Target, a CARDB domain-containing protein from Halomonas: MNRLLIACSACLLSMSAQADVAVIDASLLPDALGFEVIIENSGDRAVARGYIAARFITPGRAVPWVDSWEQSYHVPGGVEPGDTYALEIDAPGEIQSIKNYEVVPEVIFFSAFDVDGVPLNEDAEVAIEALEADRRETEALLRQLEELKSD

Starting minibinder: SEKKRKLRKIMKKLKNKFDKIKDFMSKKTRKEFEDLHAKIMDLLDNGGEEQDDELIDAQLEFGLMLIDFVASVKPPNPIFIAAIMAPDNN

Modelled complex:
């Protein structure tokens, strides 16, 4: 009578094995000059640096105040495996004039790399795959050139 | 000739890749690409079949320079990734 519960428990355990470096929260600092991003490192390598993009919204409105705010980040000493870290990032100046609305940062891109440039999460892996696909395309063109030289 | 048509088509593809990312290059690096491109186009437009190996070697050099430049961008930033992934403008 408990076979379905055991199977469901096994599926849940299997699905949880994909955790990496992720953003688990983001909030505007009280002075609105910056925002805080909480990073959880569930991987096996220290986070050294990466790239972040955020938009700034008011819940219930369709159009963001700032659609994309992008910058690099680095973490002195890194975020060790198992640690949670509060990353502080400058906010766009445009939000300083918004007085009558709650303004919330929404992280839309977050890549994480170790000190050697190894990708530590999905956004970093997508970035690396795009670079590798471009390399493969260029190499295919070079092979066509080499074939024409042999003719 | 058929070979020259293929070489011109390949060069168009290599040039499109350069054009997508040239704004991320130093002035010196961009100039090196542009000088090599001008040499390649002169060989394509004015060269005879006896220069086909020189033309192909220049195109190979251009492609290797692209690979080296892209490898030098670390860590990848999303603006650069978007440029690489942009569709051709035709």
């Amino acid at each position: 009578m408990n076979r379905l519960l055991i199977a469901c428990s096994a599926c849940l355990l299997s699905m949880s094995a994909q955790a990496d470096v992720a953003v688990i929260d983001a909030s505007l600092l009280p002075d609105a000059l910056g925002f805080e991003v909480i990073i959880e490192n569930s991987g096996d390598r220290a986070v050294a640096r990466g790239y972040i993009a955020a938009r700034f919204i008011t819940p219930g409105r369709a159009v963001p105040w700032v659609d994309s705010w992008e910058q690099s980040y680095h973490v002195p000493g890194g975020v060790e495996p198992g640690d949670t870290y509060a990353l502080e990032i400058d906010a766009p100046g445009e939000i300083q004039s918004i007085k009558n609305y709650e303004v919330v940062p929404e992280v839309i891109f977050f890549s994480a790399f170790d000190v050697d440039g190894v990708p530590l999460n999905e956004d970093a892996e997508v970035a690396i795959e795009a670079l590798e696909a471009d390399r493969r395309e260029t190499e295919a063109l070079l092979r066509q050139l080499e074939e024409l030289k042999s003719d | 000739s058929e070979k020259k048509r293929k070489l011109r088509k390949i060069m168009k593809k290599l040039k499109n890749k350069f054009d997508k990312i040239k704004d991320f290059m130093s002035k010196k690096t961009r100039k090196e690409f542009e000088d090599l491109h001008a040499k390649i186009m002169d060989l394509l437009d004015n060269g005879g079949e006896e220069q086909d190996d020189e033309l192909i070697d220049a195109q190979l050099e251009f492609g290797l320079m692209l690979i080296d430049f892209v490898a030098s961008v670390k860590p990848p930033n999303p603006i650069f990734i978007a440029a690489i992934m942009a569709p051709d403008n035709n």

All structures and binding effects described here are computed, not measured.

## Step 1: P76V

Is the binder substitution P76V expected to enhance or reduce affinity?

Result: It is expected to do neither, so the starting design remains the current lead. Proline at this loop position rests against target L131, whereas valine only grazes target Y51, A127 and L131. Those lighter contacts may roughly make up for the firmer one.

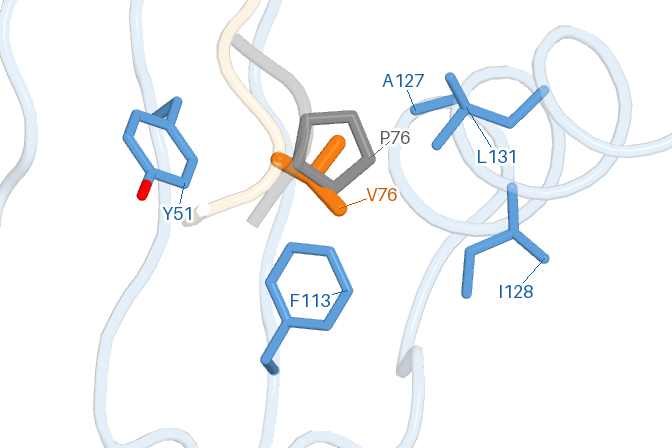
P76V near target Y51, A127 and L131, with the old side chain gray, the new one orange and target residues blue. Each close-up shows one of several predicted models, with close polar atoms joined by dashes; the discussion ignores those that don't recur across predictions.

## Step 2: I67Q

Would ordering I67Q give me a better predicted binder than I have now?

Result: No, an equivalent one, and I67 stays. Isoleucine and glutamine both lie against target T138 from this position in the binder's helix 3. Threonine has both a methyl and a hydroxyl group, which may let it accept either neighbor.

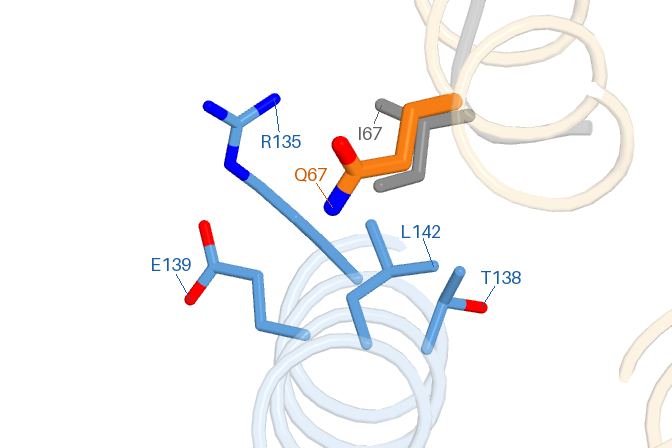
I67Q with target R135, T138, E139 and L142.

## Step 3: N77S

With N77S, is the binder predicted to hold the target more firmly?

Result: Yes, more firmly, and N77S joins the current lead. This loop residue touches target Y51 both before and after. The gains lie on either side, where binder P75 now meets target G50 and binder P78 meets target E70. The smaller serine may let the loop and the start of helix 4 settle closer to the target's strands.

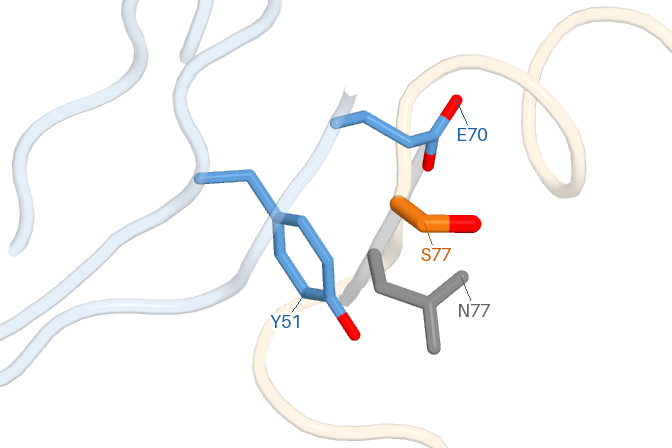
N77S with target Y51 and E70.

## Step 4: K13V and I84Y

Are K13V and I84Y together expected to raise or lower affinity?

Result: They are expected to lower it, and both are dropped. In helix 1, valine keeps the lysine's contact with target L141. In helix 4, tyrosine keeps the isoleucine's contact with target D134 and adds a hydrogen bond to it.

Elsewhere, binder P76 gains target I128 and binder M85 gains target L131, but binder I10 loses target Q144 and binder I81 loses target A130. The bulky ring may shift how the binder sits, though the cost cannot be assigned to either substitution alone.

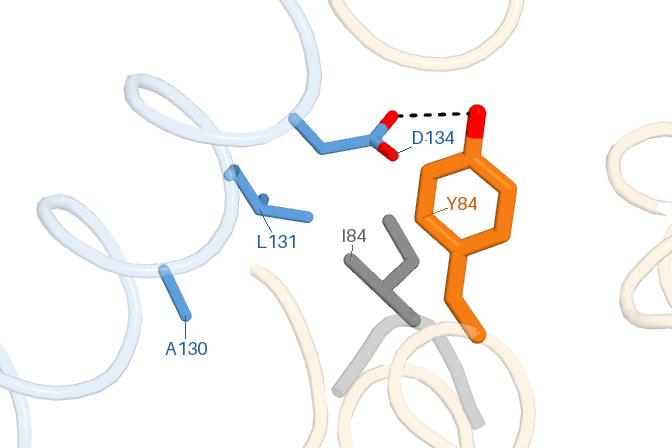
I84Y with target A130, L131 and D134.

## Step 5: Q59M

Would Q59M give me a better predicted binder than the current lead?

Result: No, a comparable one, so Q59 remains. Both side chains reach from helix 3 to target L145. Methionine looks like the more natural partner for leucine, but it finds no new contact, and glutamine's methylene groups may already provide enough nonpolar surface.

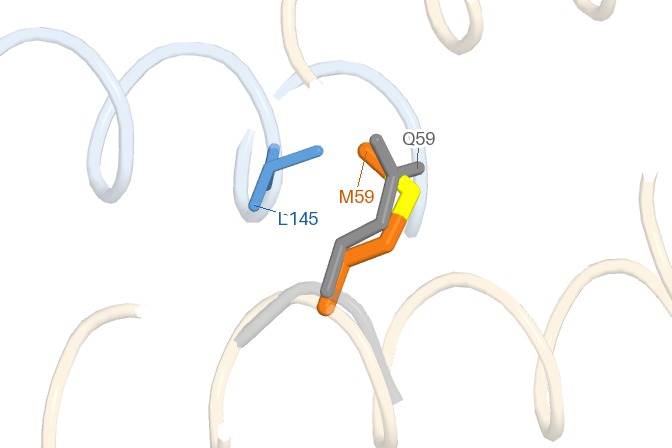
Q59M with target L145.

## Step 6: L60F

If the binder carried L60F, would its modelled grip be firmer?

Result: No, about as firm as before, and L60 is kept. Leucine in helix 3 sits against target L142, L145 and E146, and phenylalanine meets the same residues. The site appears to have room for a ring without rewarding the extra bulk.

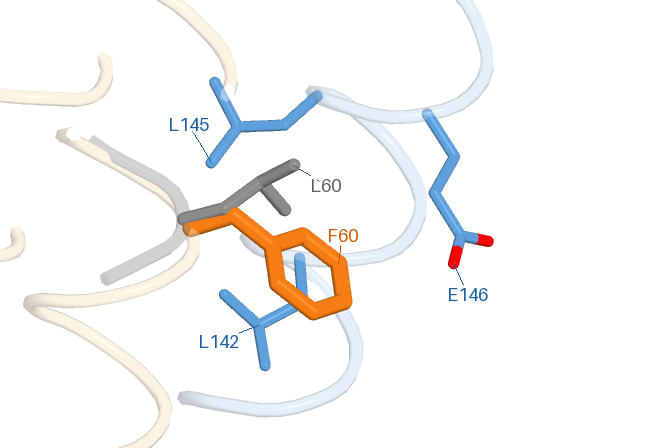
L60F with target L142, L145 and E146.

## Step 7: I56D

Is I56D expected to be affinity-enhancing or affinity-reducing?

Result: It is expected to be neither, and the current lead stands. Isoleucine in helix 3 touches target L145, L148 and K149, while aspartate keeps only K149. Binder K3 also stops resting against target L148, binder D53 loses target K149, and the salt bridge from binder D57 to that lysine breaks. Meanwhile, binder I84 gains target A130 and L131. That may compensate, but the contacts do not fully explain why the losses cost so little.

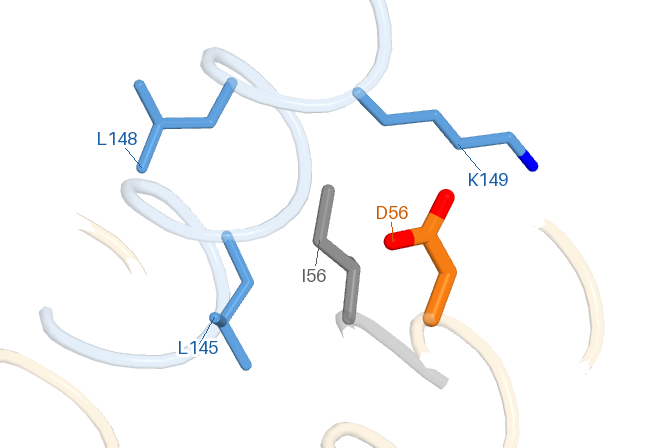
I56D with target L145, L148 and K149.

## Step 8: E61K and L64N

Would ordering E61K with L64N get me a better predicted binder?

Result: No, an equivalent one, and neither is carried forward. Both lie in helix 3. Position 61 has no lasting contact with the target, whichever charge it carries. Binder L64 leans on target L142, which asparagine only brushes, so this hydrophobic contact seems dispensable, at least alongside E61K.

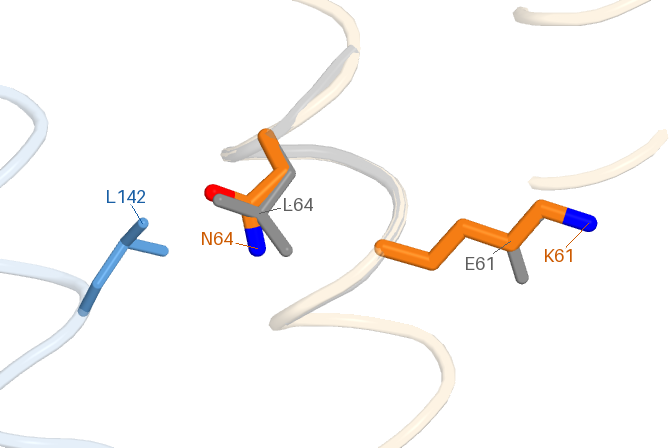
L64N and E61K with target L142.

## Step 9: K74D and M85Q

With K74D and M85Q, is the binder predicted to hold on more tightly?

Result: Yes, more tightly, and both enter the current lead. In the binder's loop, K74 has no stable partner on the target, whereas aspartate forms a salt bridge with target R49. In helix 4, glutamine touches target A130 just as methionine does, and neighboring binder I84 trades target D134 for A130 and L131. Replacing a positive charge with a negative one near an arginine is a plausible source of the gain, but neither substitution is tested alone.

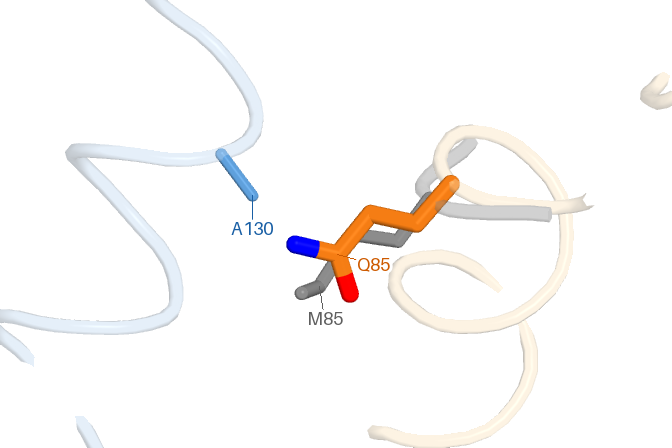
M85Q with target A130.

## Step 10: L60M and I84L

Are L60M and I84L expected to strengthen or weaken binding?

Result: They are expected to do neither, so both are set aside. Methionine in helix 3 preserves the leucine's contacts with target L142, L145 and E146. In helix 4, I84L keeps target L131 but exchanges A130 for D134. Both substitutions remain hydrophobic and similar in size, which may be why little changes.

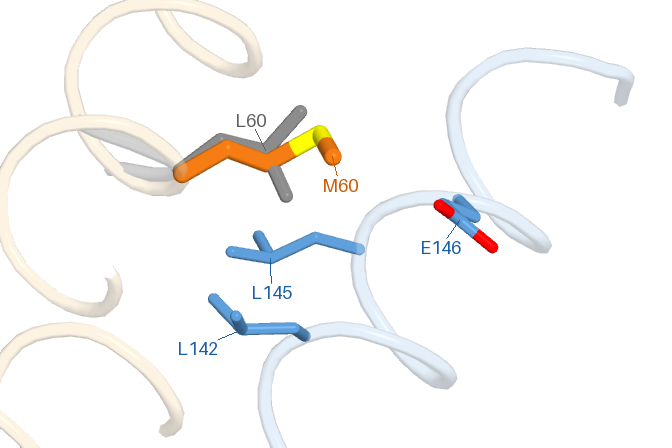
L60M with target L142, L145 and E146.

## Step 11: I79S

Would I79S give me a better predicted binder than I have now?

Result: Yes, a better one, which becomes the current lead. Near the start of helix 4, isoleucine lies against target E70 while its backbone hydrogen-bonds to that residue. Serine keeps the backbone bond and replaces the nonpolar contact with a side-chain hydrogen bond. A small hydroxyl group probably suits the charged carboxylate better than a branched hydrocarbon does.

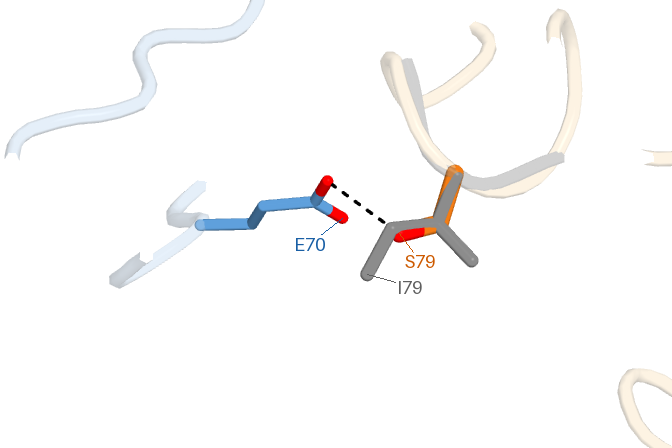
I79S with target E70.

## Step 12: D57T

If the binder carried D57T, would its predicted hold be firmer?

Result: No, about as firm as before, and D57 stays. The salt bridge from this helix 3 position to target K149 becomes a hydrogen bond, and binder D53 loses touch with the same lysine. A neutral polar partner appears to serve about as well as a charged one here.

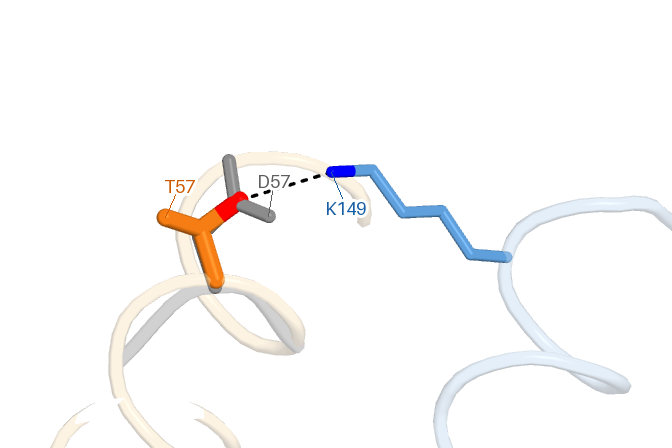
D57T with target K149.

## Step 13: L60M and L64N

Is combining L60M with L64N expected to enhance or reduce affinity?

Result: It is expected to do neither, leaving the current lead unchanged. In helix 3, methionine again covers target L142, L145 and E146 as leucine does, while L64N again loosens the contact with L142. This agrees with step 8 in suggesting that position 64 contributes little.

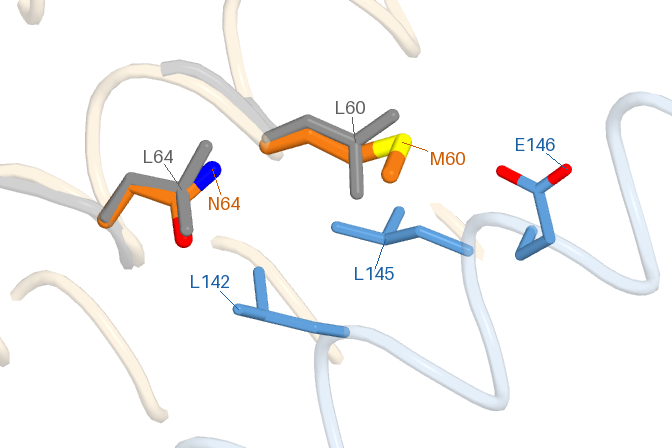
L60M and L64N with target L142, L145 and E146.

## Step 14: L60Y

Would ordering L60Y give me a better predicted binder?

Result: No, an equivalent one, so L60 is retained. Tyrosine keeps the leucine's contacts with target L142, L145 and E146 and adds a hydrogen bond to E146. That bond may do little more than replace those both groups could make with water.

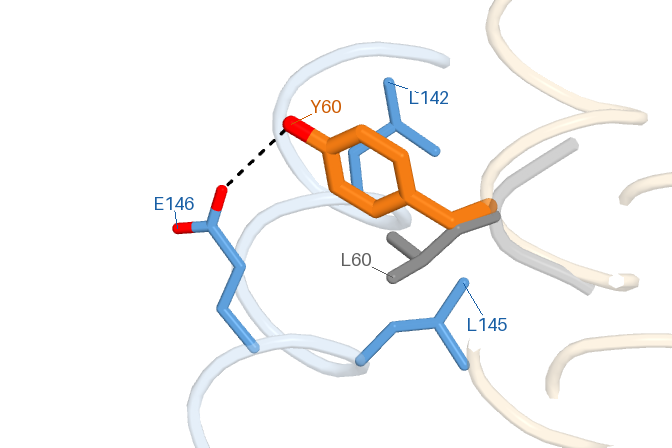
L60Y with target L142, L145 and E146.

## Step 15: I10F and D53W

With I10F and D53W, is the binder predicted to grip the target more firmly?

Result: No, about as firmly, and neither is adopted. In helix 1, phenylalanine keeps the isoleucine's contacts with target L141, Q144 and L145 and extends to L148, but binder L14 loses target L141. In helix 3, tryptophan rests against target K149 just as aspartate does. The larger side chains seem to redistribute contact without improving the fit.

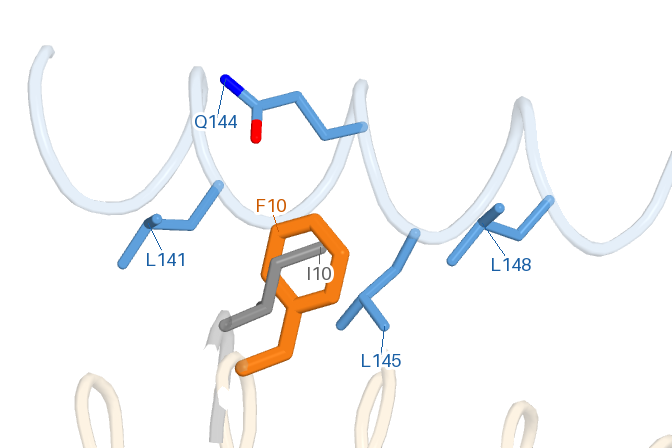
I10F with target L141, Q144, L145 and L148.

## The best design

The best design carries N77S, K74D, M85Q and I79S. It is predicted to bind far better than the start, and its interface is modelled with confidence.

Its sequence: SEKKRKLRKIMKKLKNKFDKIKDFMSKKTRKEFEDLHAKIMDLLDNGGEEQDDELIDAQLEFGLMLIDFVASVDPPSPSFIAAIQAPDNN

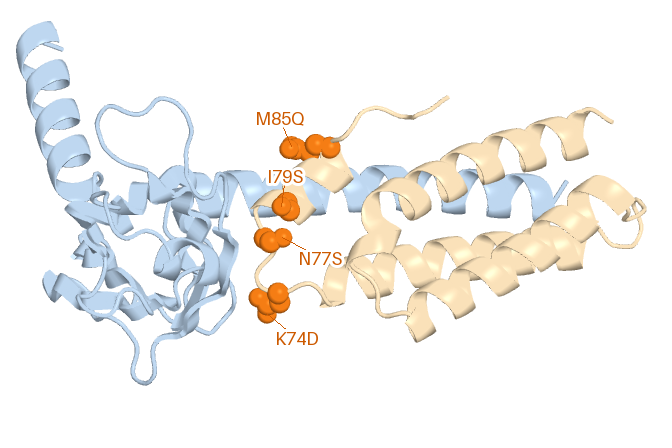
The whole final complex, with the target pale blue, the binder pale orange and side chains that differ from the start as orange spheres.

## What this target wants from a binder

The predictions favor a largely hydrophobic face along the target helix from T138 to K149. Binder L7, I10 and L14 in helix 1, with I56 and L60 in helix 3, cover target L141, L142, L145 and L148. Salt bridges flank this face, from binder K17 to target D134 and E137 and from binder D57 to target K149. Helix 3 tolerates both polar and bulkier replacements, but none tried there improves predicted binding.

The gains come from the binder's loop and helix 4. There the predictions favor a small serine at 77 beside target Y51, a hydrogen-bonding serine at 79 for target E70, and aspartate at 74 facing target R49, tested together with glutamine at 85. Around these, binder P75 and P78 lie on the target's strands near Y51, while nonpolar P76, F80, I81 and I84 cover target A127, A130 and L131.

The combination to avoid is K13V with I84Y, which is predicted to weaken binding. Extra bulk or an extra hydrogen bond is no guarantee of improvement, and the predictions instead favor small, chemically matched side chains near the target's strands.